# Designing a minibinder for a RidA family protein

The target is a RidA family protein from Gammaproteobacteria.

Target sequence: MSTFTPVIPQGMETYYNDYQFAPAVRSGDLMIISGQLGFNPDGSLPTEPASQIHNAFQAIGYILQSEGLDFDSVIAIDSFHVGDMHQQFQLMIGEKATFIAEPHPAWTAVGVASLAMPEALVEIKVTARIS

Starting minibinder: SEELEFLNFLLKRATNPRRREALRKIISALKKGEQLPWSVFYGQPSYARSILRKYYKDPKKAEEAIKKFVKLLKKLQKKN

In silico complex, binder last:
Amino acid sequence: MSTFTPVIPQGMETYYNDYQFAPAVRSGDLMIISGQLGFNPDGSLPTEPASQIHNAFQAIGYILQSEGLDFDSVIAIDSFHVGDMHQQFQLMIGEKATFIAEPHPAWTAVGVASLAMPEALVEIKVTARIS
Amino acid sequence: SEELEFLNFLLKRATNPRRREALRKIISALKKGEQLPWSVFYGQPSYARSILRKYYKDPKKAEEAIKKFVKLLKKLQKKN
């Protein structure tokens, strides 16, 4: 038996209504945030991987904040990268440190052939603990 | 002020350039009585928690200080 509540922050209704996934879900004391791409505010994707990583974390921050949380609630990160994995791993370490300090969450980082958008270089999924 | 002293304490220990820049913006906003977008504050509670848990023997005192810090940040945040 499974119960969960969709989390649809203001301005993200298109994902739920048109692409048929919730920006996040809450179940018990966990919040699972769907993988975020690194969009600029205007909906474009920057060409630099570091900029996409930063933007993805900003989107995660927006979703967390909509539920009264911040990055200290994050317990796990899954990141998916297109291109040079060694470069992106180093960029990810630097950008992640802007948002997340000790204790460090679990983290899996993998290279993939492609993501949902042709220009997308990174997608970041986060699991947070609500309390 | 106590709040300004704490923010400077955090800044002196921060090594990440983006975190340092955000803390400087927060310090400036506090001094000028200004507010900032939510995005400037993302991750600051996480950082403050990591620092305070290293310096307090009593975890309850660390959590009290973190709650006080979060309340300060909320006062400096623009509403959406």

Every structure here is computed, and each replacement's effect is inferred from the predicted interface rather than measured.

## Helix 3 and the loop leading into it

Problem: In round 1, what do W38E in the binder's loop and P45R in its helix 3 do?

Solution: The modelled interface improves, and both replacements are kept. Binder P45 only rested against target D70. R45 keeps that contact, adds a backbone hydrogen bond to D70 and forms a salt bridge with target D72. A positive side chain plausibly suits this acidic patch, though the two replacements share the credit. Binder E38 lies against target Q65, as the tryptophan did.

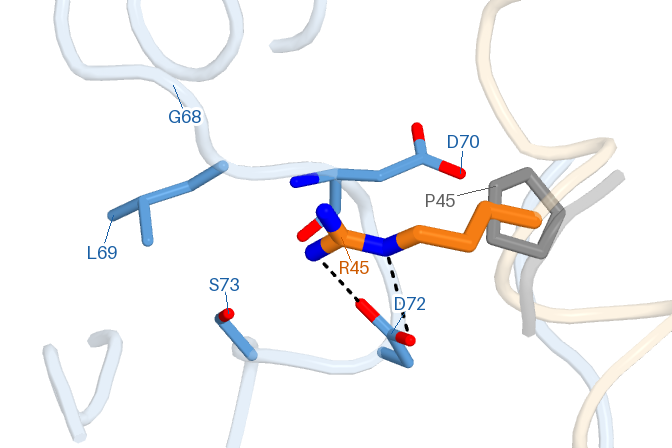
P45R near target D70 and D72, with the old side chain gray, the new one orange and target residues blue. Here and below, any dashes link polar atoms that lie close in one sampled model; some don't hold up in repeat predictions, and the text doesn't count them.

Problem: Round 2 tries G43K in the same loop, with R45T. How does the design respond?

Solution: Binding is predicted to weaken sharply, and the pair is dropped. The binder no longer has a reliable placement. Its G43 had hydrogen bonded to target D70 through the backbone, a close approach that may leave no room for lysine. Threonine also cannot reproduce R45's salt bridge.

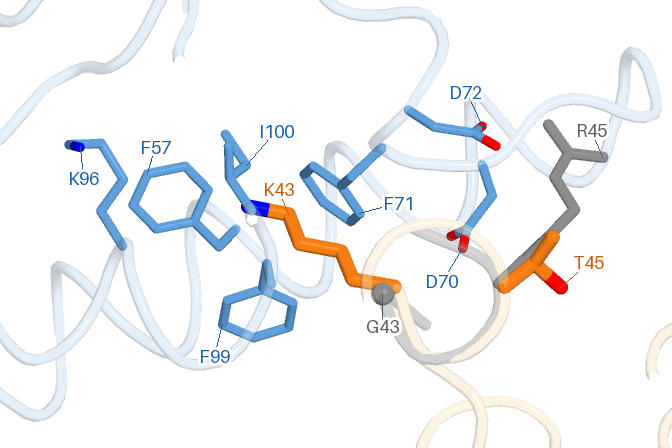
G43K and R45T overlaid on the earlier pose, near target D70, F71 and D72.

Problem: How does round 3 fare, with S39K in the loop, S50D in helix 3 and I66K in helix 4?

Solution: The calculation favors the trio, which becomes the best design so far. Binder I66 had no lasting target contact, whereas K66 forms a salt bridge with target D72, as binder R49 loses its own and bonds to that residue's backbone. Binder D50 keeps serine's hydrogen bond to the target E102 backbone and adds contact with A101, despite bringing two negative charges close. Binder position 39 still only grazes target Q58. The lysine bridge is a plausible source of the gain, but is not tested alone.

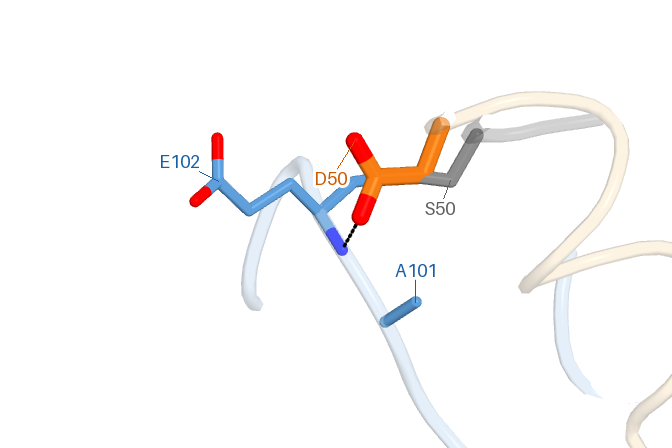
S50D beside target A101 and E102.

Problem: Round 4 makes R45N, Y47M and K54I, all in helix 3. What follows?

Solution: The modelled interface deteriorates badly, so none is retained. No dependable pose emerges. Binder R45 and K54 had formed salt bridges with target D72 and E102, while binder Y47 only brushed target A101. Removing both positive charges from a helix facing acidic residues is a likely cause.

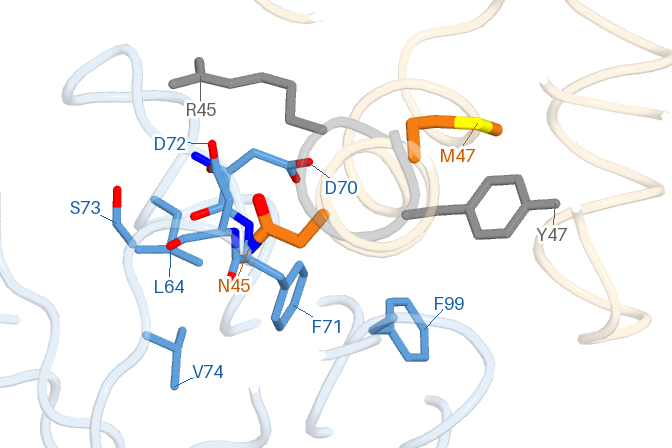
R45N and Y47M overlaid on the earlier pose, near target D70, F71 and D72.

## The edges and middle of the contact surface

Problem: What comes of two binder loop replacements, L36V and Q77K, in round 5?

Solution: They are strongly disfavored by the calculation and set aside. Neither leucine nor valine at binder position 36 contacts the target steadily, and K77 loses glutamine's faint touch on target Q65. Elsewhere, binder Q44 and R45 lose their backbone hydrogen bonds to target D70, and R45 its bond to target G68. That suggests a shift in the fit, but the replaced residues' own contacts do not explain so large a loss.

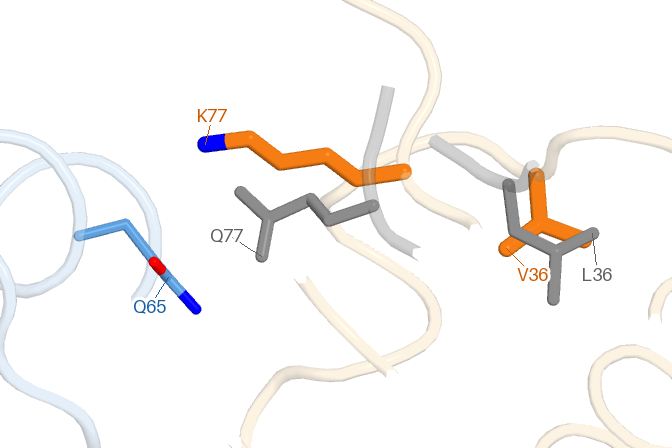
Q77K and L36V, shown with target Q65.

Problem: Round 6 puts R45E and D50S into helix 3. Which way does the prediction move?

Solution: Predicted binding weakens greatly, and the best design so far stands. Binder E45 keeps the backbone bond to target D70, but sets a negative charge beside D70 and D72 where arginine made a salt bridge. Repulsion is a reasonable inference. Binder S50 still bonds to the target E102 backbone but loses aspartate's packing, and binder K54's bridge to E102 disappears.

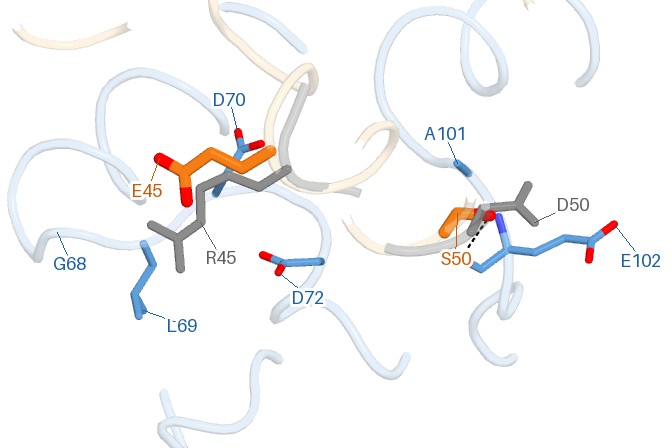
R45E and D50S with target D70, D72, A101 and E102.

Problem: What happens in round 7, with K39I in the loop and Q44R and R53I in helix 3?

Solution: The calculation heavily disfavors this set, which is discarded. The model cannot settle on a docked position. Binder K39 and R53 had only skimmed target Q58 and P103, and binder Q44 bonded to target D70 through its backbone, which arginine could in principle do too. These contacts leave the result unexplained.

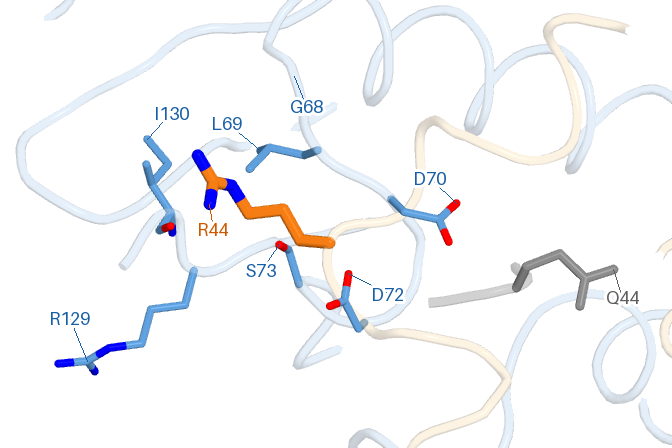
Q44R overlaid on the earlier pose, near target G68, D70 and D72.

Problem: Round 8 combines R45Y, S46Y and D50A in helix 3. What is the result?

Solution: The modelled interface deteriorates severely, and the variant is left behind with no trustworthy pose. Binder S46 had nestled against target F71 and D72 while hydrogen bonding to the A101 backbone, a site where tyrosine may be too large. The replacements also remove binder R45's salt bridge and the polar side chain at position 50.

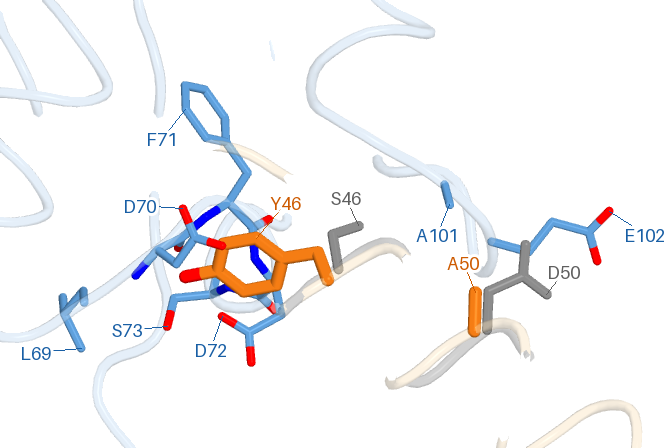
S46Y and D50A overlaid on the earlier pose, near target F71, D72, A101 and E102.

Problem: And what of R45G, S46L and D50A, at the same positions, in round 9?

Solution: Binding is again predicted to weaken greatly, so nothing carries forward. The binder's placement is uncertain. Leucine is bulkier than binder S46 and lacks its hydroxyl, while glycine gives up R45's charge and may loosen the helix. Crowding at position 46 would fit both this round and the previous one, but both also carry D50A and lose R45.

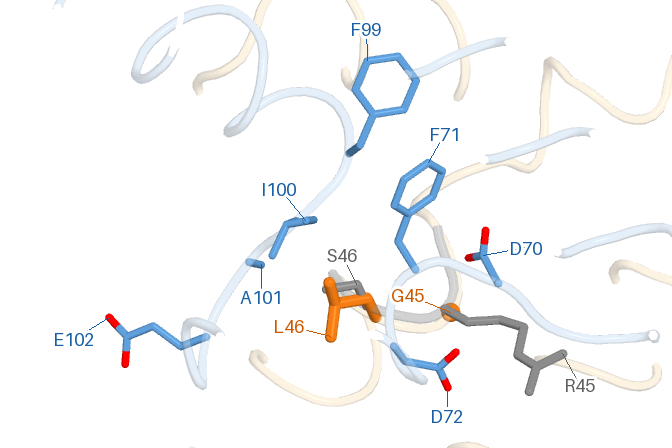
S46L and R45G overlaid on the earlier pose, near target D70, F71, D72 and A101.

## The loops and their neighboring helices

Problem: Round 10 pairs Y42N in the loop with R53Y in helix 3. How does it turn out?

Solution: The pair is disfavored by a wide margin and is not kept. No convincing complex is predicted. Binder Y42 had packed among target Q58, G61, Y62, F71 and F99 and hydrogen bonded to the Y62 backbone. Asparagine is probably too short and polar for this partly aromatic site. Binder R53 had only slight contact with target P103, making Y42N the likelier cause.

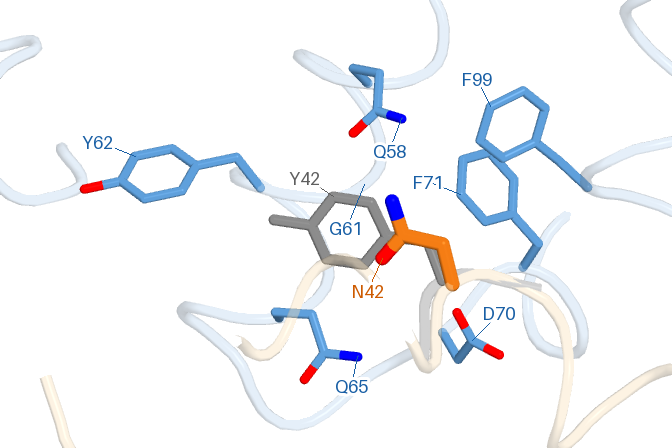
Y42N overlaid on the earlier pose, among target Q58, G61, Y62, F71 and F99.

Problem: What does round 11 yield with Y42H, plus R49N in helix 3?

Solution: The modelled interface deteriorates steeply, leaving the best design so far unchanged. Again the pose is unresolved. Histidine offers a ring, but probably lacks the reach to fill the site of binder Y42. Asparagine also shortens binder R49, which had bonded to the target D72 backbone and lain against P103. Either loss could matter.

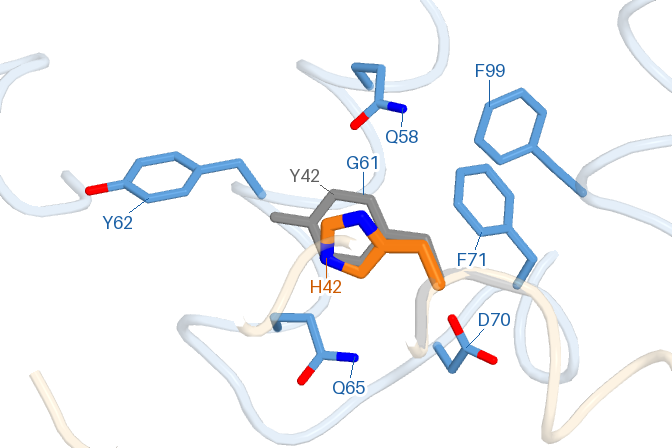
Y42H overlaid on the earlier pose, among target G61, Y62, F71 and F99.

Problem: Round 12 introduces R19Q in helix 2 and K39A in the loop. What is the effect?

Solution: Predicted binding becomes much weaker, and both are rejected. The model finds no secure placement. Binder R19 had hydrogen bonded to the backbones of target A97 and T98, at the end of a helix, where exposed carbonyls generally welcome a positive group. Shorter, neutral glutamine may be a poor substitute. Binder K39 hardly reached target Q58, though its removal could contribute.

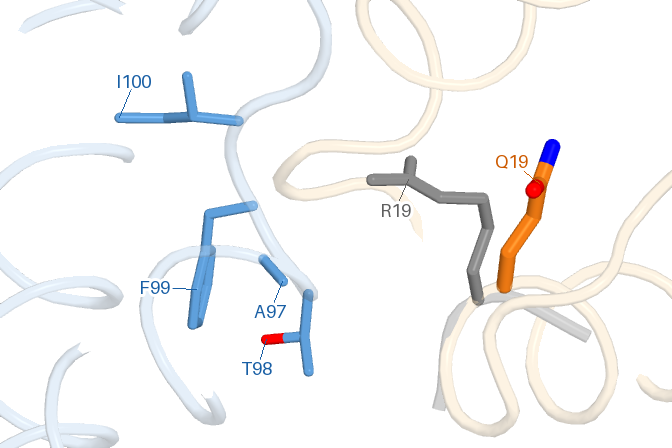
R19Q beside target A97 and T98.

Problem: Where do E38R, R45P and D50S take the design in round 13?

Solution: Predicted binding is essentially unchanged, so the best design so far stays in place. Binder R38 hydrogen bonds to target Q65, where glutamate only packed. Binder P45 loses arginine's salt bridge and hydrogen bonds but still touches target D70 and D72, and binder S50 lies against target A101 and E102 without aspartate's hydrogen bond. R45 is therefore dispensable in this combination, perhaps offset by R38. Since D50S is tolerated here, R45E looks the likelier problem in round 6.

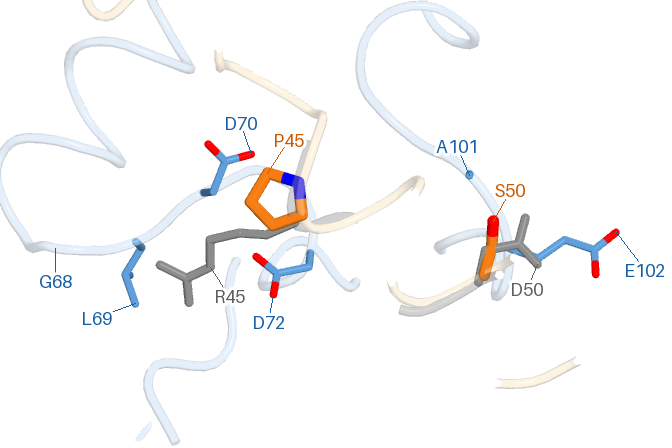
R45P and D50S with target D70, D72, A101 and E102.

Problem: Round 14 brings L10F in helix 1 and E38Q in the loop. How do they fare?

Solution: They are predicted to strengthen binding, giving a new best design so far. Binder Q38 sits against target Q65 as glutamate did, and neither leucine nor phenylalanine at binder position 10 makes steady target contact. The contacts do not explain the gain. Removing a negative charge or altering the binder's internal packing might help.

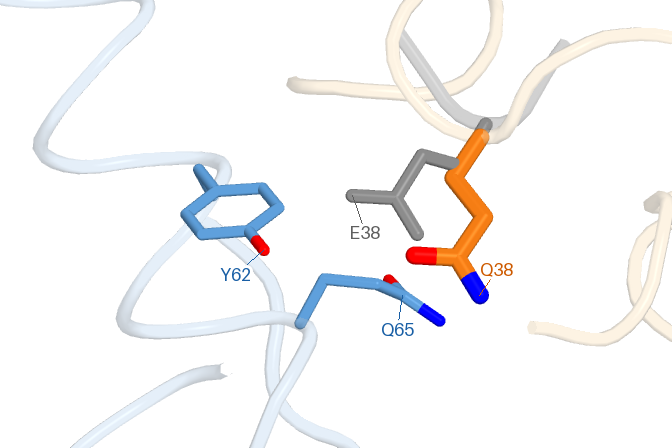
E38Q beside target Y62 and Q65.

Problem: What do R19W in helix 2, Y42V in the loop and Y47W in helix 3 do in round 15?

Solution: The calculation strongly disfavors them, and they are abandoned. No reliable pose remains. Tryptophan is unlikely to reproduce binder R19's bonds to the target A97 and T98 backbones. Valine is hydrophobic but lacks binder Y42's ring and hydroxyl, so it probably underfills the site by target F71 and F99. Binder Y47 had only grazed target A101.

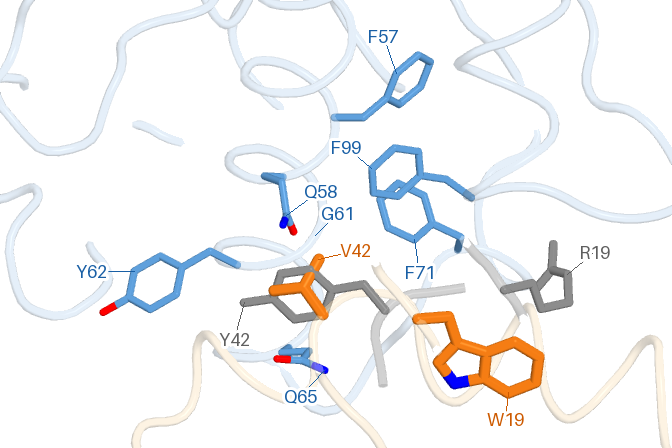
Y42V and R19W overlaid on the earlier pose, with target G61, Y62, F71 and F99.

Problem: Round 16 tests N16A in the loop before helix 2, R45Y in helix 3 and K66R in helix 4. What changes?

Solution: The modelled interface deteriorates markedly, and the replacements are not adopted. Binder Y45 keeps its packing and backbone bond with target D70 but loses arginine's bridge to D72 and bond to G68. Binder R66, although positive, loses lysine's bridge to D72. Binder R49 gains one, which apparently does not compensate. Binder A16 rests on target A97, which asparagine only brushed, while binder R18 and Y42 lose hydrogen bonds to target H54 and Y62.

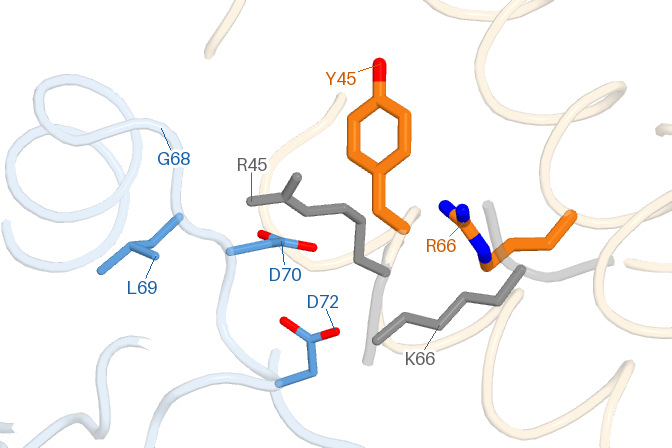
R45Y and K66R near target G68, L69, D70 and D72.

## The interface as a whole

The best design overall comes from round 14. It carries L10F, W38Q, S39K, P45R, S50D and I66K, and is predicted to bind far more strongly than the start, with a confidently modelled interface.

Final sequence: SEELEFLNFFLKRATNPRRREALRKIISALKKGEQLPQKVFYGQRSYARDILRKYYKDPKKAEEAKKKFVKLLKKLQKKN

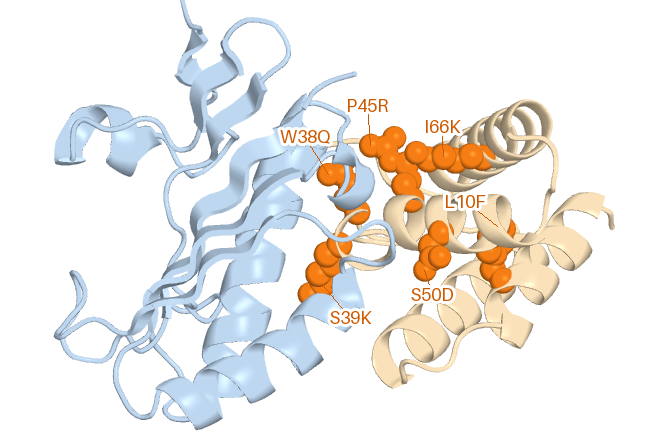
The final complex, with the target pale blue, the binder pale orange and side chains that differ from the start as orange spheres.

Because replacements always came in groups, the preferences at single positions are inferences. The predictions favor tyrosine at binder position 42, filling the site around target G61, Y62, F71 and F99. They favor arginines at binder positions 18 and 19, the first pairing with target E95 and H54, the second with the A97 and T98 backbones.

Around the target's acidic loops, they favor positive side chains: binder R45 and K66 bridging to D72, R49 bonding to its backbone, and K54 bridging to E102. Binder positions 43 to 45 hold target D70 through their backbone, with small G43 and S46 allowing a close fit. Position 50 accepts aspartate or serine, position 45 can tolerate proline, and position 38 accommodates several polar residues beside target Q65.

The calculation disfavors designs that shrink binder Y42, replace R19, add bulk at 43 or 46, put an acid at 45, or remove several salt bridges to the target at once.